# Designing an antibody against charged helices and a hydrophobic tail

This site on kinesin light chain 3 from Colletotrichum poses a mixed chemical problem. Its helices interleave acidic, basic and nonpolar side chains, and they lead into a hydrophobic tail. A binder must cover the greasy surfaces while leaving charges and backbone groups with suitable partners.

Target sequence: MHRQTLELKEKVLGLENPSTLASMNNLALVLDSQGKYEEAEQMHRQTLELKEKLLGPNHPSTIITRRNLQASLKFVCLFYI

Starting antibody Fv: VH: QVQLVQSGAEVKKPGSSVKVSCKASGGTIRNLIISWVRQAPGQGLEWMGWIYPKYRINNYAQKFQGRVIITADESSNTAYMELNSLKSEDTAVYYCAKPMREKKKKKKKKKKKSLPIWGQGTMVTVSS VL: DIVLTQTPLSLPVSLGDQASISCRSSQSVVDPNGNNLLHWYLQKPGQSPKLLIYKASNRLSGVPDRFSGSGSGTDFTLKISRVEAEDLGVYFCSQASRDSDLTFGAGTKLELK

Co-folded model of the target and the binder:
């Protein structure tokens, strides 16, 4: 459902469109809630890279996405050293 | 493939700071997560924090918040851990480590895990 | 933070013995997917720690099958079915629960009698 919506928005509106970015955020949050941390991390990274390009690294929306990525990384990385 | 080589042993006075380096080879520091862990003589391990330079993310253990600074210099391919306001209790071997991760470049068929890699350790002695 | 209690702290063995090391956590280390975020390391003299077992029971590539991890929730065990000389050293458990900073047990020294 969210994935199908994202694919359509990407095709029609492009990755840099605010509606597409909102769908990417929503999908990443759903993936986190399902415990799919590696997939959530990938989506957060993609979103962050786009927001840094479009909005800059210090924009409030970019900062929120960086925090979301940091949270996902904690579950992926900390227990593997 | 990836190797982490740390700076040499240091002797420091209480109240001073130490900055330990962790140079990567066989990989680019920008793309690595580097974690820092210490071990006091005869004791267990304490996690201090980590850095992911590509995304400018740092995370510090609550115990070290305010005293530790973890950075990376992409031009020298080196991560650093600085610990301020040293006390005798900070005497320990300090390690940098790269965590195990699934390799993201593989297609959908199979994921491969990268192995965790540790530096050789850096002894820091804090004494009067 | 979650406290990990290892027992015994010292485990004298003869080569060929079975060894069993316990790690008990002060609270559950289970994640929402049911994974036990409990890991085992071996540190040989003069070396950095090396990961052996992750998520309670998964052997890292290259770890011999004589090592096995078990347990769930708060009680975990590492077993070595037949101890070899290369297995001697200090074993640590660690946990990576979301509600805690990463913590380690105090260690169990596996040594010859």
């Amino acid at each position: 459902m969210h994935r199908q919506t994202l694919e359509l928005k990407e095709k029609v509106l492009g990755l840099e469109n605010p509606s597409t970015l909102a769908s990417m955020n929503n999908l990443a949050l759903v993936l986190d809630s399902q415990g799919k941390y590696e997939e959530a991390e990938q989506m957060h990274r993609q979103t962050l890279e786009l927001k840094e390009k479009l909005l800059g690294p210090n924009h409030p929306s970019t900062i929120i996405t960086r925090r979301n990525l940091q949270a996902s990384l904690k579950f992926v990385c900390l227990f593997y050293i | 493939q990836v190797q982490l080589v740390q700076s040499g042993a240091e002797v420091k006075k209480p109240g001073s700071s130490v900055k330990v380096s962790c140079k990567a080879s066989g990989g680019t520091i920008r793309n690595l997560i580097i974690s820092w862990v210490r071990q006091a003589p005869g004791q267990g391990l304490e996690w201090m924090g980590w850095i992911y330079p590509k995304y400018r993310i740092n995370n510090y253990a609550q115990k070290f918040q305010g005293r530790v600074i973890i950075t990376a210099d992409e031009s020298s391919n080196t991560a650093y851990m600085e610990l301020n306001s040293l006390k005798s209790e900070d005497t320990a071997v300090y390690y940098c480590a790269k965590p195990m991760r699934e390799k993201k470049k593989k297609k959908k068929k199979k994921k491969k895990k990268s192995l965790p890699i540790w530096g050789q350790g850096t002894m820091v002695t804090v004494s009067s | 933070d979650i406290v990990l209690t290892q027992t015994p702290l010292s485990l004298p063995v003869s080569l060929g013995d079975q060894a069993s090391i316990s790690c008990r956590s002060s609270q559950s280390v289970v994640d929402p997917n049911g994974n036990n975020l409990l890991h085992w390391y071996l540190q040989k003299p003069g070396q950095s720690p090396k990961l052996l077992i992750y998520k309670a029971s998964n052997r890292l590539s290259g770890v011999p099958d004589r090592f096995s991890g078990s347990g769930s929730g708060t009680d975990f065990t590492l077993k070595i079915s037949r101890v070899e000389a290369e297995d001697l050293g200090v074993y640590f458990c660690s946990q990576a629960s979301r509600d805690s900073d990463l913590t380690f047990g105090a260690g169990t020294k596996l040594e010859l009698k």

Every structure and outcome here comes from computation, not from measurement. The prefixes H: and L: mark the binder's heavy and light chains, each numbered sequentially, and unprefixed residues belong to the target.

At the start, CDR-H2 lies against the helices, while CDR-H3, the framework and the light-chain loops surround the tail, Cys77 to Ile81. Each mutant is built on the running best, and its substitutions carry forward only if it improves on that design.

## Mutant 1

Bearing H: arginine 56 to isoleucine and H: isoleucine 57 to proline, the binder is predicted to bind with about unchanged strength. H:Arg56 pairs with Glu52 but sits near the like charge of Arg66. H:Ile56 removes both interactions and takes over its neighbour's packing against Arg66, Leu69 and Gln70, while H:Pro57 only grazes Arg66. Gains and losses plausibly cancel.

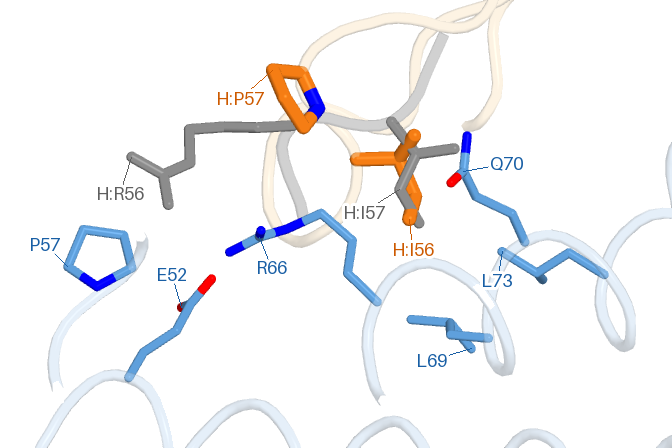
H: arginine 56 to isoleucine and H: isoleucine 57 to proline near Glu52, Arg66 and Gln70, with old side chains gray, new ones orange and target residues blue. Throughout, dashed lines are the polar contacts of just the one model drawn; the discussion ignores those that don't recur across predictions.

## Mutant 2

With H: isoleucine 57 to leucine, H: leucine 115 to alanine, L: asparagine 35 to aspartate and L: alanine 96 to valine, the modelled complex holds much as before. H:Leu57 keeps the same partners, and H:Ala115 and L:Asp35 make no steady contact. The larger L:Val96 reaches Lys74 and Phe75 as well as Phe79, without a net benefit in this combination.

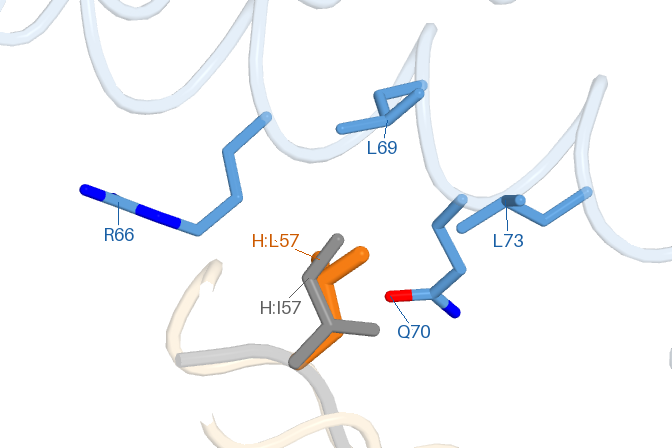
H: isoleucine 57 to leucine beside Arg66, Leu69, Gln70 and Leu73.

## Mutant 3

Assessed with H: tryptophan 50 to phenylalanine and H: methionine 100 to valine, the binder is predicted to perform like the running best. The smaller ring keeps Leu73 and trades Gln70 and Leu78 for Lys74. H:Val100 loses packing against Tyr80 but retains their backbone hydrogen bond, which does not require methionine's side chain.

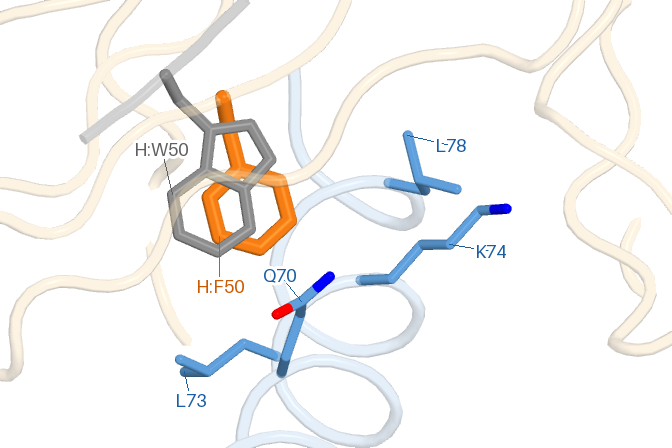
H: tryptophan 50 to phenylalanine among Gln70, Leu73, Lys74 and Leu78.

## Mutant 4

Bearing H: threonine 28 to isoleucine, H: asparagine 31 to aspartate, H: asparagine 58 to leucine and H: leucine 115 to glycine, the binder has about the same predicted affinity. Of the replaced residues, only H:Asn58 steadily engages the target, and its backbone hydrogen bond to Gln70 disappears. Elsewhere, H:Trp118 loses a hydrogen bond to Ile81, while H:Glu102 gains one to Tyr80, perhaps compensating.

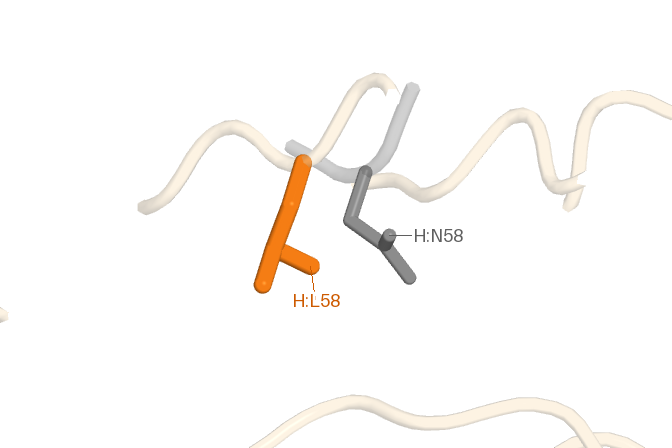
H: asparagine 58 to leucine, with no target residue near enough to draw.

## Mutant 5

Owing to H: tyrosine 55 to lysine, H: isoleucine 57 to valine, L: aspartate 31 to glutamate and L: alanine 96 to serine, the complex is predicted to weaken. H:Tyr55 normally rests against Arg45, Leu48, Glu49 and Leu69, where a flexible cation probably makes a poor replacement for a broad ring. The mutant cannot be placed reliably on the target, so this inference rests on the old contacts.

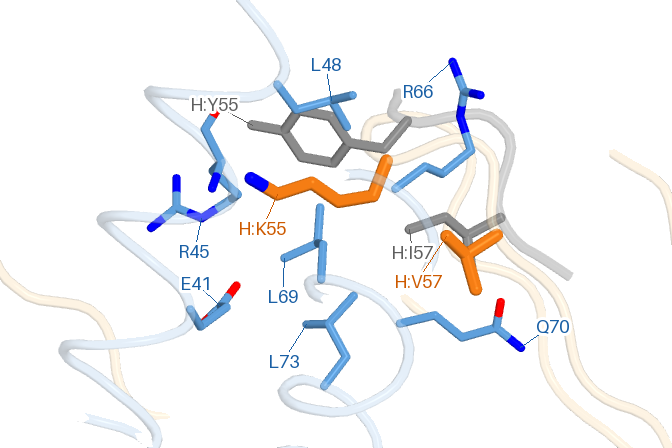
H: tyrosine 55 to lysine and H: isoleucine 57 to valine, overlaid on the earlier pose near Arg45, Leu48 and Leu69.

## Mutant 6

Assessed with H: arginine 56 to leucine, H: methionine 100 to valine, H: arginine 101 to valine and H: lysine 104 to asparagine, the binder is predicted to underperform the running best. The arginines' salt bridges to Glu52 and Glu41 vanish, while contacts at the other substituted positions persist. Mutants 1 and 3 tolerate replacing H:Arg56 and H:Met100, so suspicion falls on losing H:Arg101, although that change is not isolated.

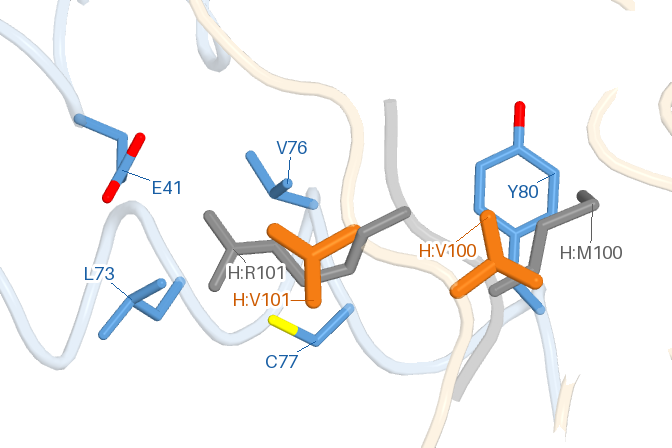
H: arginine 101 to valine and H: methionine 100 to valine near Glu41, Cys77 and Tyr80.

## Mutant 7

Bearing H: tyrosine 55 to leucine and L: leucine 102 to phenylalanine, the binder is expected to bind less strongly. Leucine lacks the flat face that H:Tyr55 presents to the helices, and phenylalanine adds bulk near Leu78 and Ile81. Either could spoil the fit, but the new contacts are too uncertain to tell.

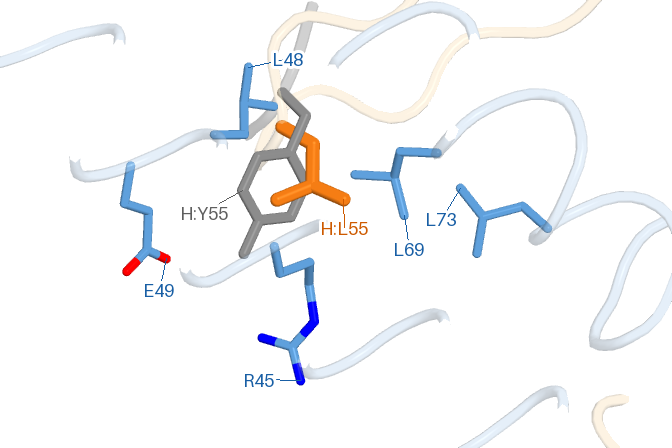
H: tyrosine 55 to leucine near Arg45, Leu48, Glu49 and Leu69.

## Mutant 8

With H: asparagine 31 to aspartate and H: isoleucine 57 to leucine, the complex keeps roughly its computed strength. H:Asp31 has no steady partner, and H:Leu57 covers Arg66, Leu69 and Gln70 as isoleucine does. This patch seems to accept either isomer.

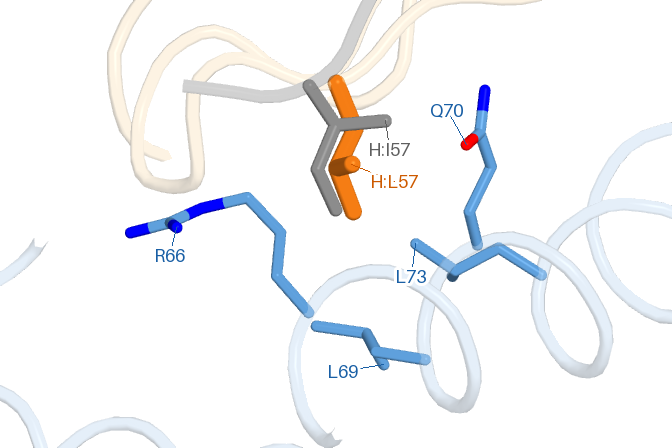
H: isoleucine 57 to leucine alongside Arg66, Leu69 and Gln70.

## Mutant 9

Assessed with H: isoleucine 33 to leucine and H: tyrosine 55 to phenylalanine, the binder roughly matches the running best in the prediction. H:Leu33 still touches Cys77. H:Phe55 loses the hydrogen bond to Glu49 but preserves the ring's packing and the backbone bond to Arg66, suggesting that the ring matters more than the hydroxyl.

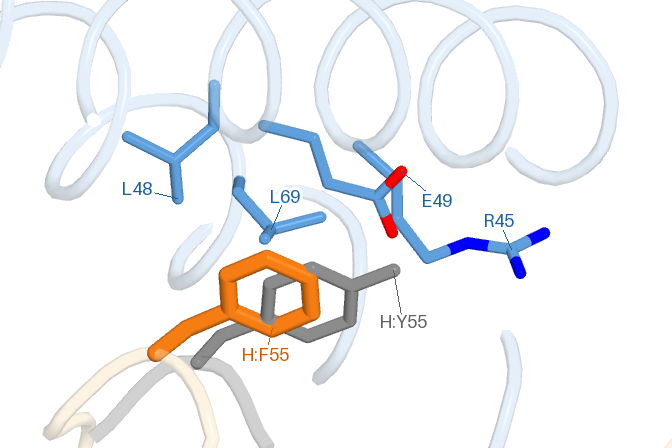
H: tyrosine 55 to phenylalanine among Arg45, Leu48, Glu49 and Leu69.

## Mutant 10

Bearing H: tyrosine 52 to phenylalanine, H: tyrosine 55 to histidine, H: asparagine 59 to leucine and L: leucine 102 to isoleucine, the binder is predicted to bind less strongly. No dependable bound arrangement emerges. Histidine's smaller, more polar ring may suit Leu48 and Leu69 poorly, though the accompanying substitutions could also contribute.

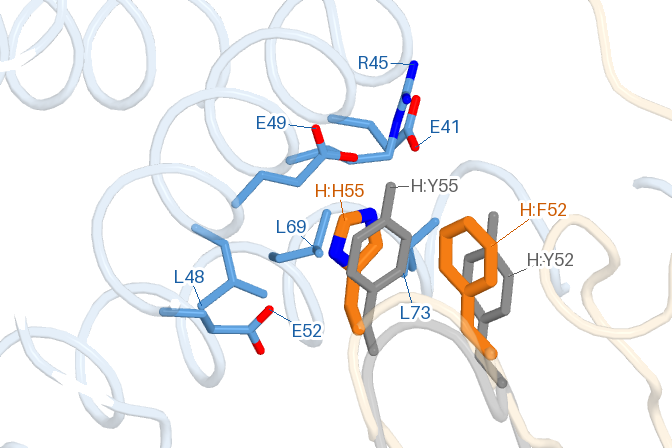
H: tyrosine 55 to histidine and H: tyrosine 52 to phenylalanine near Leu48, Glu49, Leu69 and Leu73.

## Mutant 11

Owing to L: alanine 96 to valine and L: serine 100 to glutamine, the modelled complex strengthens. L:Val96 adds Phe75 to its Phe79 contact, and L:Gln100 makes a backbone hydrogen bond to Lys74, which serine only brushes. The same valine brings no net gain in mutant 2, so the glutamine or the pairing may matter. Both substitutions carry forward.

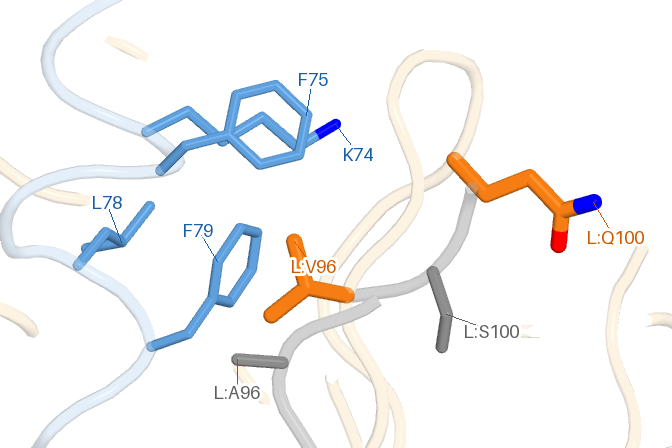
L: alanine 96 to valine and L: serine 100 to glutamine beside Lys74, Phe75 and Phe79.

## Mutant 12

Assessed with H: isoleucine 57 to leucine and L: aspartate 31 to leucine, the binder is predicted to outperform the running best. L:Asp31 hardly reaches Tyr37, whereas L:Leu31 sets a nonpolar side chain against Phe75. Elsewhere, L:Asp101 gains a salt bridge to Lys74. H:Leu57 keeps its partners, as in the neutral mutants 2 and 8, making the light-chain change the likelier contributor. Both substitutions carry forward.

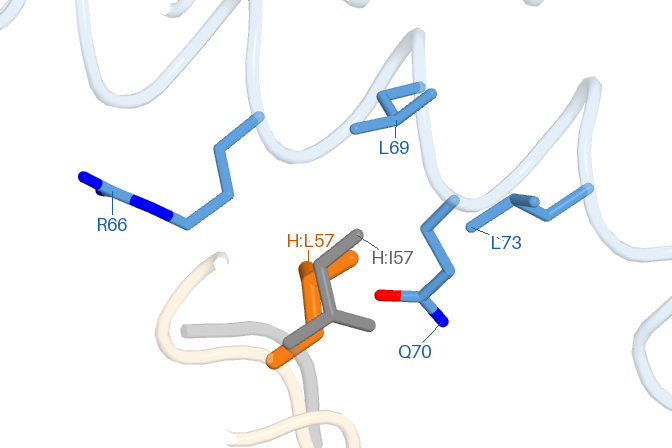
H: isoleucine 57 to leucine near Arg66, Leu69, Gln70 and Leu73.

## Mutant 13

Bearing L: histidine 39 to leucine and L: serine 97 to tyrosine, the binder has lower predicted affinity. L:Leu39 retains the Tyr80 contact that histidine makes in the running best. L:Tyr97, however, loses serine's backbone hydrogen bond to Lys74, and L:Val96 also leaves that lysine. The bulky ring may displace the loop.

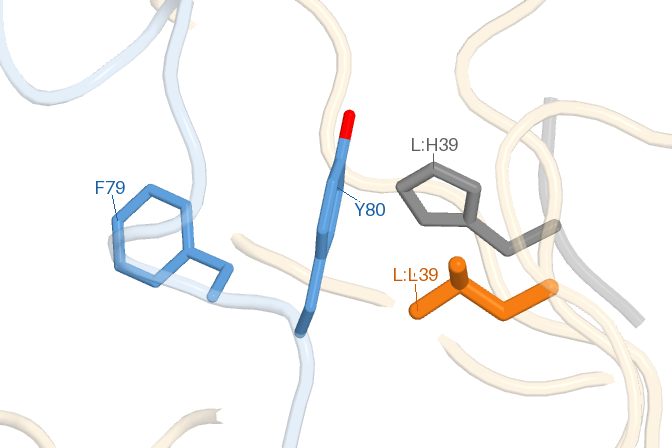
L: histidine 39 to leucine beside Phe79 and Tyr80.

## Mutant 14

With L: aspartate 99 to arginine and L: aspartate 101 to asparagine, the complex is predicted to hold about as before. L:Arg99 gives up only a marginal contact with Lys74. L:Asn101 stays against Phe79 and replaces the Lys74 salt bridge with a hydrogen bond, so a neutral polar partner appears sufficient.

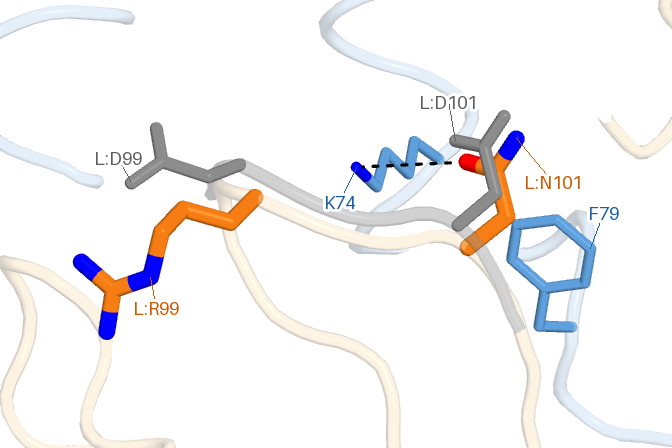
L: aspartate 101 to asparagine and L: aspartate 99 to arginine near Lys74 and Phe79.

## Mutant 15

Assessed with H: arginine 56 to methionine, H: glutamate 102 to proline, L: valine 96 to glutamine and L: leucine 102 to valine, the binder is expected to underperform the running best. H:Met56 forfeits the Glu52 salt bridge, and the shorter L:Val102 no longer reaches Phe79 or Ile81. H:Pro102 merely skims Gln42 and may constrain its loop. L:Gln96 gains a hydrogen bond to the Lys74 backbone, apparently too little to compensate.

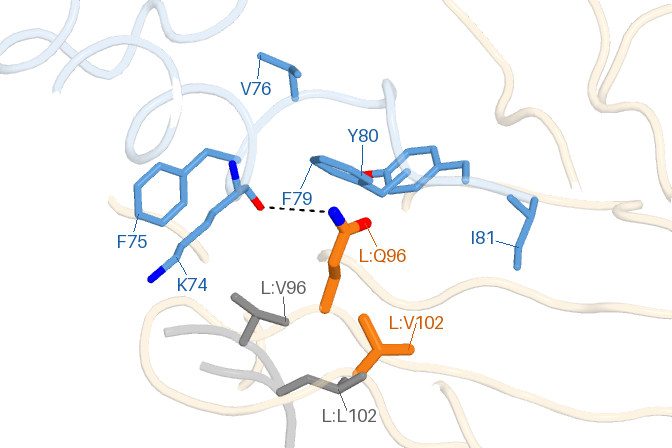
L: valine 96 to glutamine and L: leucine 102 to valine near Lys74, Phe79 and Ile81.

## Mutant 16

Bearing H: lysine 54 to glycine and L: asparagine 33 to serine, the binder is predicted to bind less strongly. The shorter L:Ser33 still touches Gly35 but loses both the hydrogen bond to its backbone and the packing against Tyr37. H:Gly54 removes a like charge near Arg45, yet may loosen CDR-H2, since H:Tyr52 and H:Tyr55 lose hydrogen bonds to that arginine.

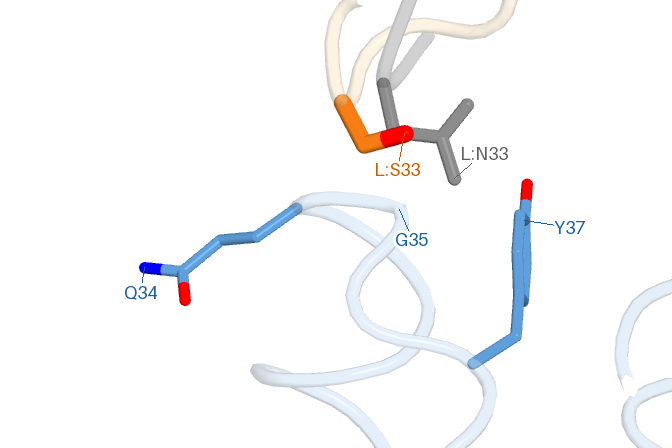
L: asparagine 33 to serine beside Gln34, Gly35 and Tyr37.

## Mutant 17

Owing to H: asparagine 31 to aspartate, H: tryptophan 50 to methionine, H: glutamate 102 to aspartate and L: proline 32 to threonine, the complex is predicted to strengthen. H:Glu102 only grazes Val76 and Tyr80, whereas H:Asp102 nestles against both, hydrogen bonding to Tyr80 and pairing backbones with Val76. The charge is unchanged, so the shorter side chain may simply fit better.

H:Met50 keeps Leu78 but releases Gln70, L:Thr32 meets Gly35, and H:Asp31 remains without a steady partner. All four substitutions carry forward, and none can be credited alone.

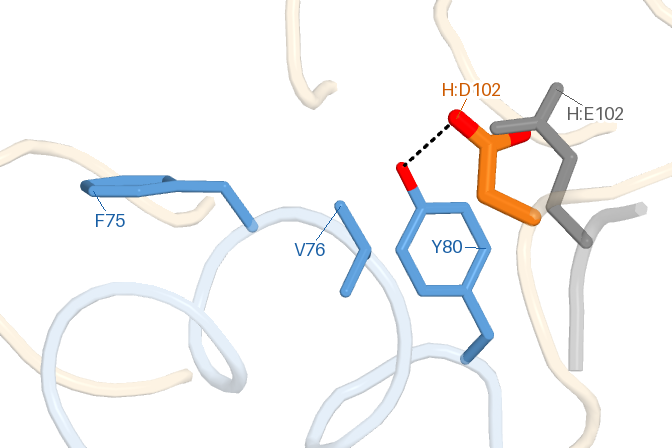
H: glutamate 102 to aspartate beside Phe75, Val76 and Tyr80.

## What this target wants

The overall best design combines mutants 11, 12 and 17. It ranks far above the start in the predictions, with moderate confidence in its modelled interface.

Final sequence: VH: QVQLVQSGAEVKKPGSSVKVSCKASGGTIRDLIISWVRQAPGQGLEWMGMIYPKYRLNNYAQKFQGRVIITADESSNTAYMELNSLKSEDTAVYYCAKPMRDKKKKKKKKKKKSLPIWGQGTMVTVSS VL: DIVLTQTPLSLPVSLGDQASISCRSSQSVVLTNGNNLLHWYLQKPGQSPKLLIYKASNRLSGVPDRFSGSGSGTDFTLKISRVEAEDLGVYFCSQVSRDQDLTFGAGTKLELK

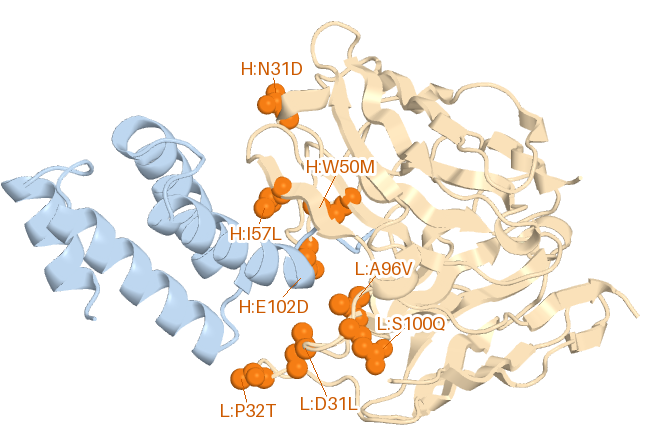
The whole final complex, with the target pale blue, the binder pale orange and side chains that differ from the start as orange spheres.

On the helices, the predictions favor tyrosine or phenylalanine at H:55, leucine or isoleucine at H:57, and H:Arg101 opposite Glu41.

Around Phe75 and the tail, they favor moderately sized nonpolar side chains: L:Leu31 and L:Val96 against Phe75, and L:Leu102 against Phe79 and Ile81. H:Pro99 and H:Trp118 also enclose the tail, although no mutant tests them.

The favored polar contacts often involve backbone atoms. H:Asp102 engages Val76 and Tyr80, L:Asn33 reaches Gly35, and the CDR-L3 backbone, including L:Ser97 and L:Gln100, holds Lys74.

The predictions discourage lysine, leucine or histidine at H:55, stripping both H:Arg56 and H:Arg101, adding a bulky ring at L:97, and shortening L:Asn33 or L:Leu102. Because every mutant combines substitutions, these preferences are inferences. Together they favor a binder that keeps its aromatic ring on the helices and fits closely around the tail while preserving its backbone hydrogen bonds.